Target, a bacterial C_GCAxxG_C_C family protein: MTKTEQAVSKFLEGYNCAQSVFYSFCDDLGFEKNNALKIACGFGAGMGRKQEVCGAVSGGIMVLGARYGKVEKEDRSAQEVTYKKIRELMDKFAQKHGTYICRQLLNGCELTATEGQKSFKENDMLNRVCIPCVQSVVSILEEIMDENPTSR

Starting design, a 94-residue minibinder: GKLTKETIKEILEKASKYYAGKLKKEAEEFIKRLEEEKKARLAAMRFLYRIWQQADYAVEYAPEEFDVTKEEAEKIKKASKKALKELIELLKKD

Predicted structure:
């Protein structure tokens, strides 16, 4: 099962896009899956339905943090590598999708409103928008992590 | 792996027996194109979810948009969700 298939199947089981992305990399990261789901949970729907940063992108940031993140305060290069990878993720995502802001990705569909939730379902936005975003984040992560293991 | 296009087709055909209206026609067309599908597992999951969502919308709001009754939409909704769960479980074993 590919990373993309893992993330999409998790999303379609009812987890949010942040949970789906982070969960799919847990085995590679040695990260406990239930903790990953709990940590990622609040980042769905662009951070608790505030529709800010796309949940898939937030999940990718968590993957990169778990892989490259600074642990020792003296390890300044680990933090800079992590930041660089995050910029690469977000720049490539925005190049493909035009933005990484949930509200803009959904053309202003308001997920906290009944009318917005109806529109989201009616227009098949999960398939047309959210799943492609999850797929893109997984693809970008595989590209940028495979090419550049931890560097200083 | 064990989740072949033939197995996917069988799952879709089983579910589509409960389909009606526009949603049945969509399923028949998707099944015909499945052999040509480059990423059949992903495409089938996305297809079943879309049908489930459209049936759910039809149950609550507008069954006539899909040429179905509310009762037909309920059957499509249930069959699609069951088929999607089966496909995902097989994918996990593959």
């Amino acid at each position: 099962m590919t990373k993309t298939e893992q993330a999409v199947s998790k999303f379609l089981e009812g987890y949010n896009c942040a949970q789906s992305v982070f969960y799919s990399f847990c085995d590679d990261l040695g990260f406990e899956k239930n903790n990953a789901l709990k940590i990622a949970c609040g980042f769905g729907a662009g951070m608790g339905r505030k529709q800010e940063v796309c949940g898939a992108v937030s999940g990718g940031i968590m993957v990169l943090g778990a892989r490259y993140g600074k642990v020792e305060k003296e390890d300044r290069s680990a933090q800079e590598v992590t930041y660089k990878k995050i910029r690469e993720l977000m720049d490539k995502f925005a190049q493909k999708h035009g933005t990484y802001i949930c509200r803009q990705l959904l053309n202003g569909c308001e997920l906290t409103a009944t009318e917005g939730q109806k529109s989201f379902k009616e227009n098949d936005m999960l398939n047309r928008v959210c799943i492609p975003c999850v797929q893109s984040v997984v693809s970008i992560l595989e590209e940028i992590m495979d090419e550049n293991p931890t560097s200083r | 792996g064990k989740l072949t296009k033939e197995t996917i087709k069988e799952i879709l055909e089983k579910a589509s027996k409960y389909y009606a209206g526009k949603l049945k026609k969509e399923a028949e067309e998707f099944i015909k194109r499945l052999e040509e599908e480059k990423k059949a597992r992903l495409a089938a999951m996305r297809f079943l979810y879309r049908i489930w969502q459209q049936a759910d919308y039809a149950v609550e709001y507008a069954p006539e948009e899909f040429d179905v009754t509310k009762e037909e939409a309920e059957k499509i909704k249930k069959a699609s969700k069951k088929a999607l769960k089966e496909l995902i479980e097989l994918l996990k074993k593959d």

The site is mostly helical and draws on two stretches of the target. Near the N-terminus, nonpolar V8 and L12 lie among E5, S9 and E13. Further along come the charged K118, K121, E122 and loop residue D124, followed by L126, N127 and I131.

The binder's third helix spans both stretches, with L42 against the first, R46, R50, Y57 and Y61 along the second, and Y49 between them. Its R41 and D56 form salt bridges with target E5 and K121, respectively. The fourth helix adds I88, L91 and K92 on the N-terminal stretch.

All structures and changes in binding here come from computation, not measurement. Each variant is compared with the reference, the best design so far.

## Variant 1: L42G and K92Q

With L42G and K92Q, the design ranks far worse than the start. Binder L42 rests against target T4, E5 and V8, while binder K92 forms a salt bridge with target E13. Glycine removes the nonpolar side chain and tends to weaken helices, and glutamine removes the charge. Either could matter, but the variant cannot be placed reliably on the target, so its contacts are unknown.

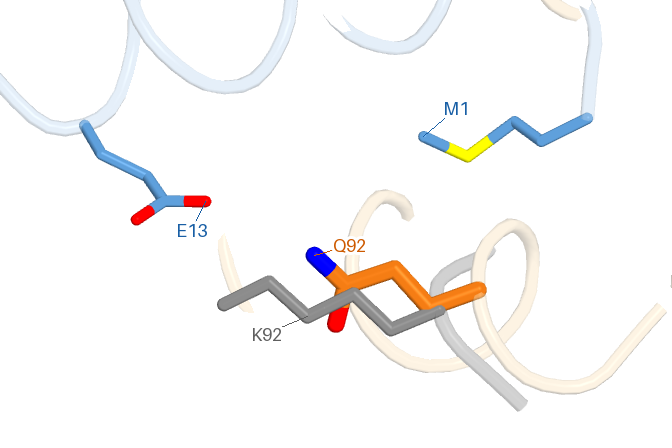
K92Q beside target M1 and E13, with the old side chain in gray, the new one in orange and target residues in blue. Throughout, dashed lines are the polar contacts of just the one model drawn; the text follows the consensus of the predictions, so the two can differ.

## Variant 2: R46I

R46I leaves the ranking about the same. The arginine, on the third helix, hydrogen bonds with target N127 and lies against target I131. Isoleucine keeps only the I131 contact. Among other shifts, binder Q53 gains a hydrogen bond to N127, which may offset the loss. The reference keeps R46.

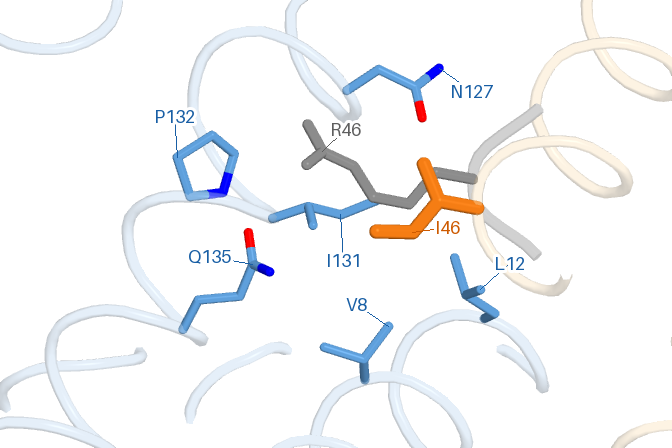
R46I with target N127, I131, P132 and Q135 among the surrounding residues.

## Variant 3: R50P and I88E

The pairing of R50P with I88E is expected to hurt greatly. In the reference, binder R50 touches target D124 and binder I88 lies over target S9 and E13, whereas the variant has no dependable placement. Proline probably disrupts the third helix, and glutamate would bring a negative charge close to E13. Their effects cannot be separated.

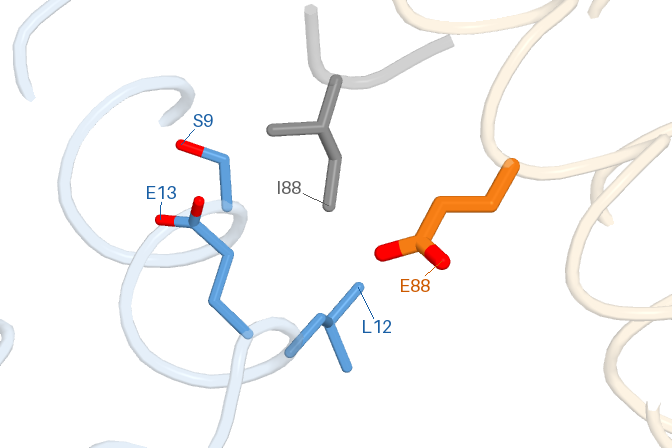
I88E near target S9, L12 and E13, with the variant laid onto the reference pose.

## Variant 4: L84M

L84M alone makes the modelled interface deteriorate sharply. Binder L84, on the fourth helix, only grazes target L12, yet with methionine no convincing complex emerges. So slight a contact does not explain the result. The branched leucine may help hold the binder's helices together in a way that flexible methionine cannot.

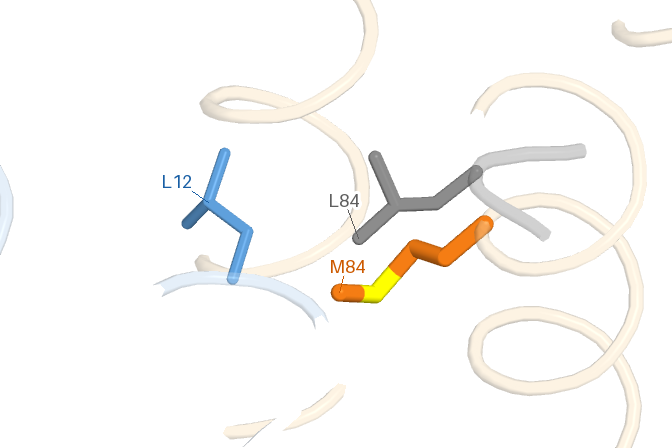
L84M beside target L12.

## Variant 5: L42Y and D56E

Combining L42Y with D56E gives a design that ranks far worse. Tyrosine puts a large ring where leucine meets target T4, E5 and V8, and glutamate lengthens the side chain that pairs with target K121. Either could upset the fit, but the binding geometry is too uncertain to show how.

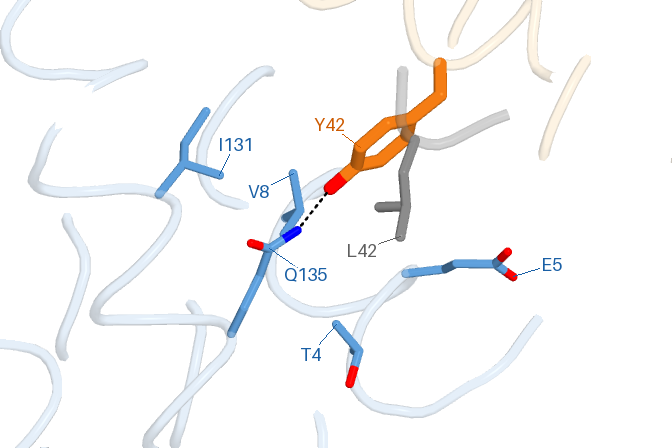
L42Y among target T4, E5, V8, I131 and Q135.

## Variant 6: L42Y

On its own, L42Y also ranks far worse. Again, no trustworthy arrangement replaces the leucine's contacts with the target's first helix. This substitution is enough to account for the preceding result, which leaves the effect of D56E unknown. A rigid ring with a polar tip appears ill suited to the space beside target V8.

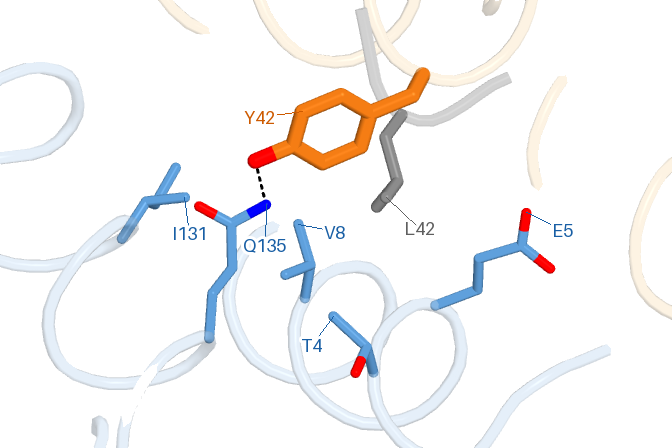
The single substitution L42Y, with target T4, E5, V8, I131 and Q135.

## Variant 7: Y49L and Y61W

The modelled interface deteriorates with Y49L and Y61W. Leucine at binder position 49 still touches target L12 and L126, and tryptophan at 61 keeps target K118 while reaching target T114. Elsewhere, binder M45 and L84 gain contacts with target V8 and L12, respectively, and binder I88 loses target E13. The contacts offer no clear cause, though leucine may cover the nonpolar patch less fully than tyrosine.

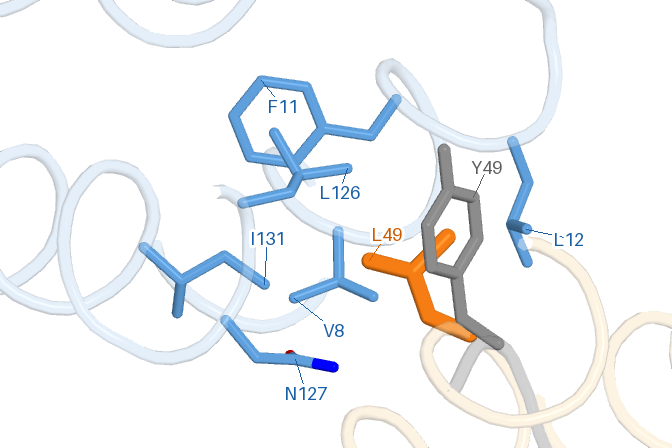
Y49L amid target residues including L12, L126, N127 and I131.

## Variant 8: R50Y

The modelled interface improves with R50Y. Like the arginine, the tyrosine lies against target D124. Further along the third helix, binder Q53 now touches target K121 and binder E60 forms a salt bridge with it. The arginine has no salt bridge with D124 to lose, and a stiffer ring may seat this part of the helix better. R50Y is carried forward in the new reference.

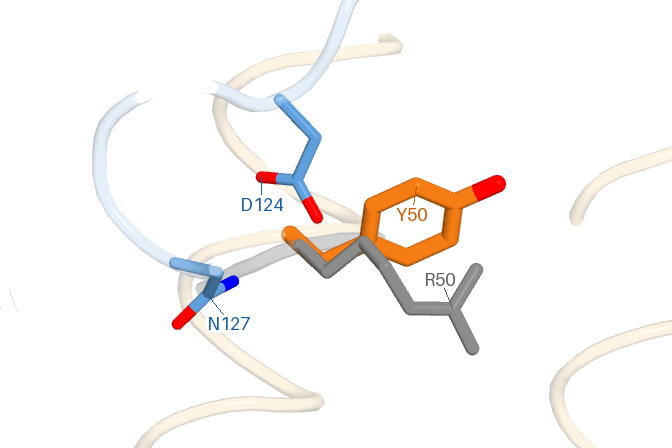
R50Y beside target D124 and N127.

## Variant 9: Y61K

Y61K ranks worse than the new reference. The binder's tyrosine offers a flat surface to target K118, whereas lysine sets one positive charge near another. Binder Y57 also loses K118, and the salt bridge from binder E60 to target K121 disappears. Repulsion plausibly loosens this end of the helix.

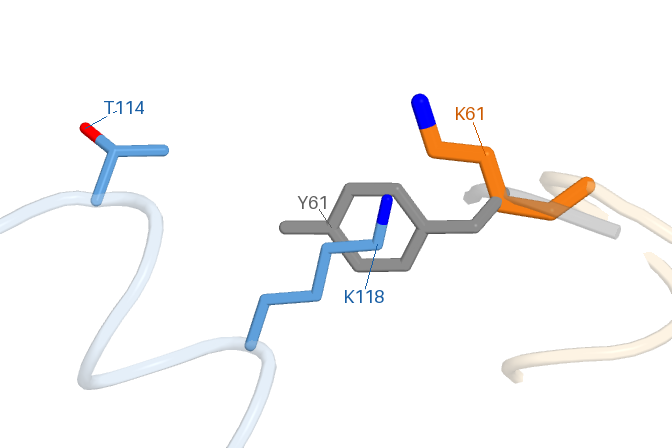
Y61K beside target T114 and K118.

## Variant 10: R46I and K70E

Together, R46I and K70E are expected to hurt. Isoleucine again keeps target I131 and gives up the hydrogen bonds to target N127. This time binder Q53 gains no replacement bond, and both it and binder Q54 lose their hold on target K121. Binder position 70 has no lasting contact with the target in either form. Since R46I is neutral in the starting design, the cost may come from K70E, from the presence of Y50, or from the combination.

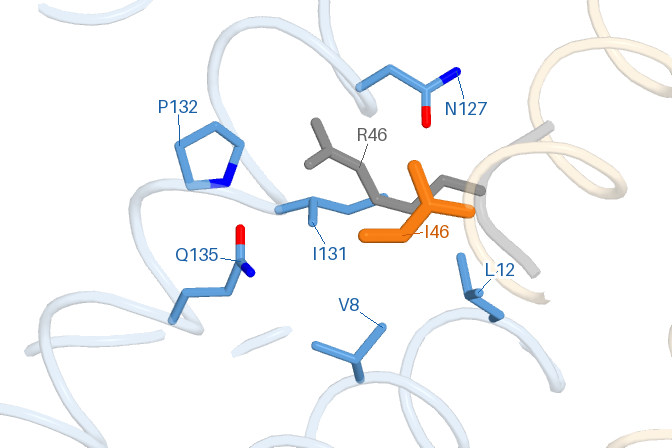
R46I among target V8, L12, N127, I131, P132 and Q135.

## Variant 11: T7V

T7V makes no appreciable difference to the ranking. The position lies on the binder's first helix, where neither threonine nor the similarly sized valine engages the target. The salt bridge between binder E60 and target K121 drops out, which suggests that it contributes little by itself. The substitution is not kept.

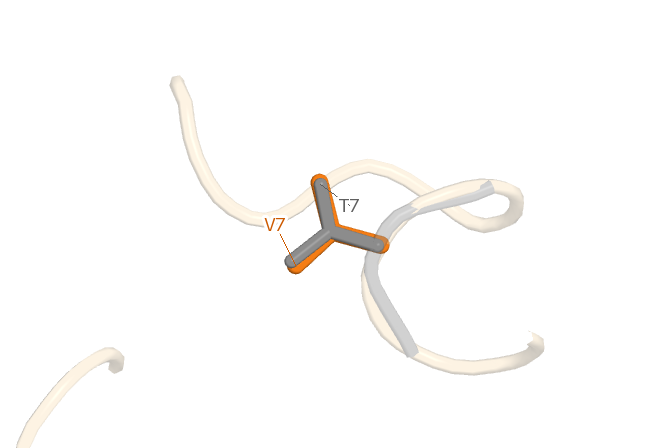
T7V, with no target residue close enough to be drawn.

## Variant 12: L42R and Y61F

A steep fall in rank follows L42R and Y61F. The binder's position on the target becomes uncertain. Arginine brings a long, charged side chain to the leucine's place near target V8, while phenylalanine removes only the hydroxyl from the ring beside target K118. Given the result for L42Y, L42R is the likelier cause despite the nearby target E5, but it is not isolated here.

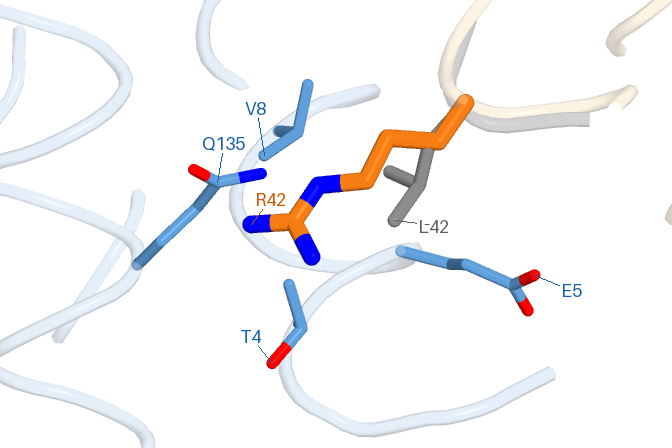
L42R near target T4, E5, V8 and Q135, with the variant laid onto the reference pose.

## Variant 13: Q53Y and K92Y

With Q53Y and K92Y, the modelled interface deteriorates severely. Tyrosine at binder position 53 retains the contact with target K121, but neighbouring Q54 loses its hydrogen bond to that residue's backbone. Tyrosine at binder position 92 trades the salt bridge with target E13 for contact with target M1. The rings may fail to repay these lost polar interactions, though the share of each substitution is unknown.

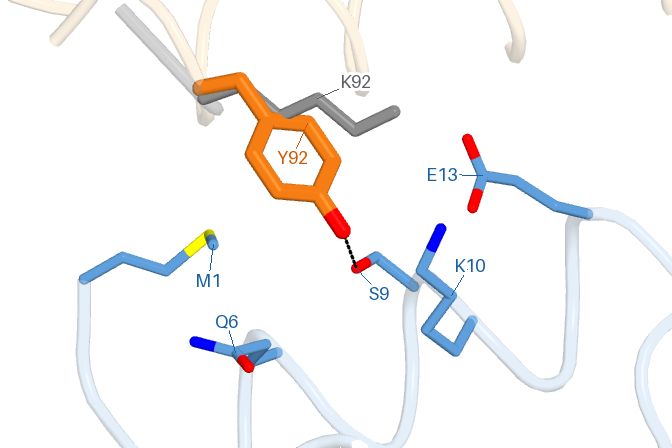
K92Y with target M1, Q6, S9, K10 and E13.

## Variant 14: L42F and Q53T

The variant carrying L42F and Q53T ranks far worse. Phenylalanine keeps target V8 but not target T4 or E5, and the shorter threonine no longer reaches target K121. Binder I88 also leaves target S9, and binder K92 comes near the like charge of target K10. A poor fit for the ring would agree with the other results at position 42, although Q53T may contribute.

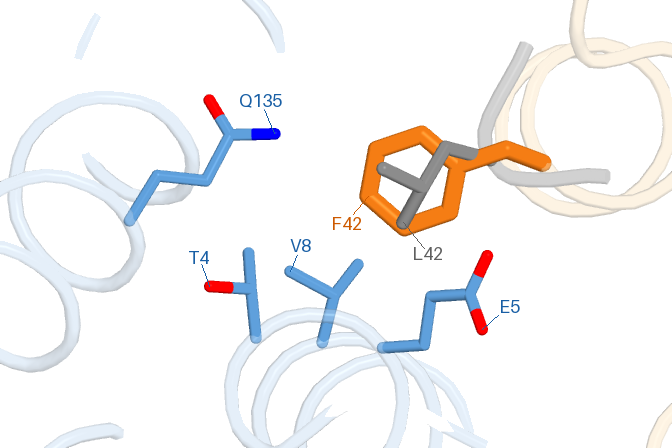
L42F among target T4, E5, V8 and Q135.

## Variant 15: E65G and T69S

The ranking is essentially unchanged by E65G and T69S. Both are loop positions in the binder. Glycine removes a negative charge near target E122, and neither residue at 69 makes a persistent target contact. The apparent repulsion may cost little in a loop that can move. The reference stays as it is.

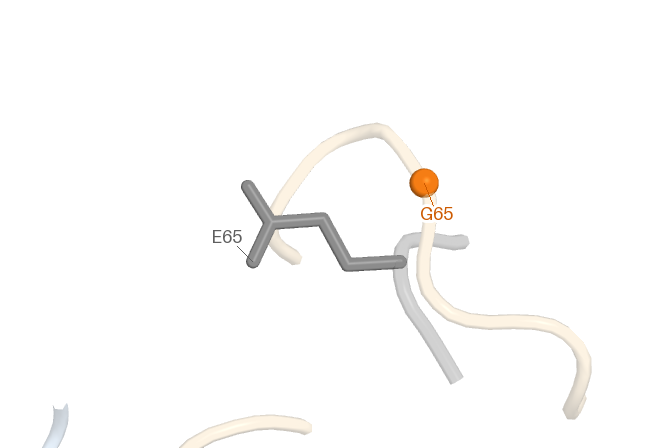
E65G, with no target residue near enough to appear.

## Variant 16: Q53T and Q54R

Q53T and Q54R together are expected to help. Threonine gives up the glutamine's contact with target K121 and hydrogen bonds to target D124 and N127. Arginine keeps the hydrogen bond from position 54 to the K121 backbone, adds one to the backbone of target E122, and lies against D124 in a salt bridge. Its long, positive side chain is well suited to a site with both backbone carbonyls and a carboxylate.

Nearby, binder R46 loses part of its hydrogen bonding to N127 and gains a bond to target Q135. Since T53 makes no stable contact in variant 14, its role may depend on R54, but neither substitution is tested alone. Both are kept.

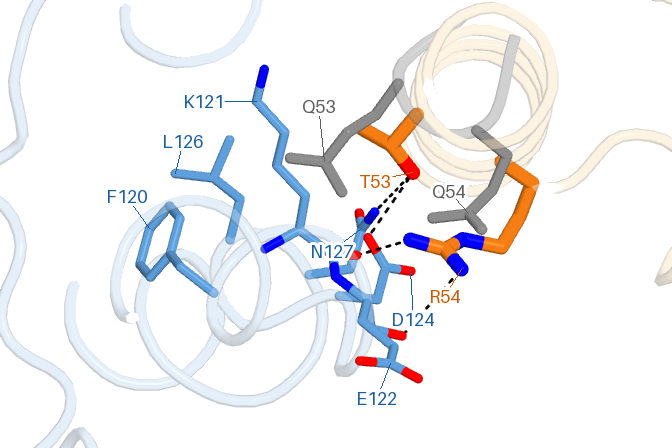
Q54R and Q53T with target F120, K121, E122, D124, L126 and N127.

## The resulting design

Variant 16, carrying R50Y, Q53T and Q54R, is the best overall. It ranks far better than the start, and its interface is predicted with confidence.

Final sequence: GKLTKETIKEILEKASKYYAGKLKKEAEEFIKRLEEEKKARLAAMRFLYYIWTRADYAVEYAPEEFDVTKEEAEKIKKASKKALKELIELLKKD

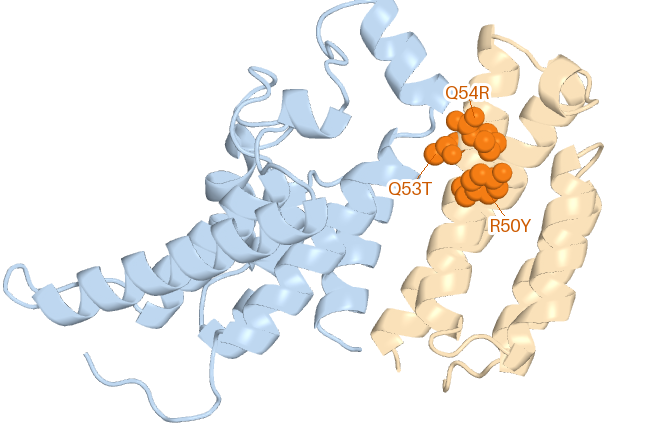
The whole final complex, with the target in pale blue, the binder in pale orange and side chains that differ from the start as orange spheres.

## What this target wants

Along the target's first helix, the predictions favor nonpolar side chains of moderate size flanked by positive charges. Binder L42 meets target V8, L84 meets target L12, and I88 lies over target S9 and E13, while binder R41 and K92 pair with target E5 and E13. Shape seems to matter closely: every variant replacing L42 ranks far worse, as does the mild L84M. The case for I88 and K92, and for binder Y49 over target L12 and L126, rests on paired substitutions, and R41 is untested.

Around target D124, the predictions favor a short hydrogen-bonding threonine at binder position 53 together with arginine at 54. They also prefer tyrosine to arginine at 50, possibly for an indirect reason, since Y50 is not among the final design's steady contacts. Binder position 61 does best with tyrosine against target K118, and arginine remains the safer choice at 46.

The modelled results argue against a positive charge facing target K118 and against tyrosine at binder position 42. With less certainty, they argue against glycine, arginine or phenylalanine at 42, proline within the third helix, an acid facing target E13, and tyrosines at 53 and 92 together. The substitutions tried at binder positions 7, 65 and 69 offer no predicted gain.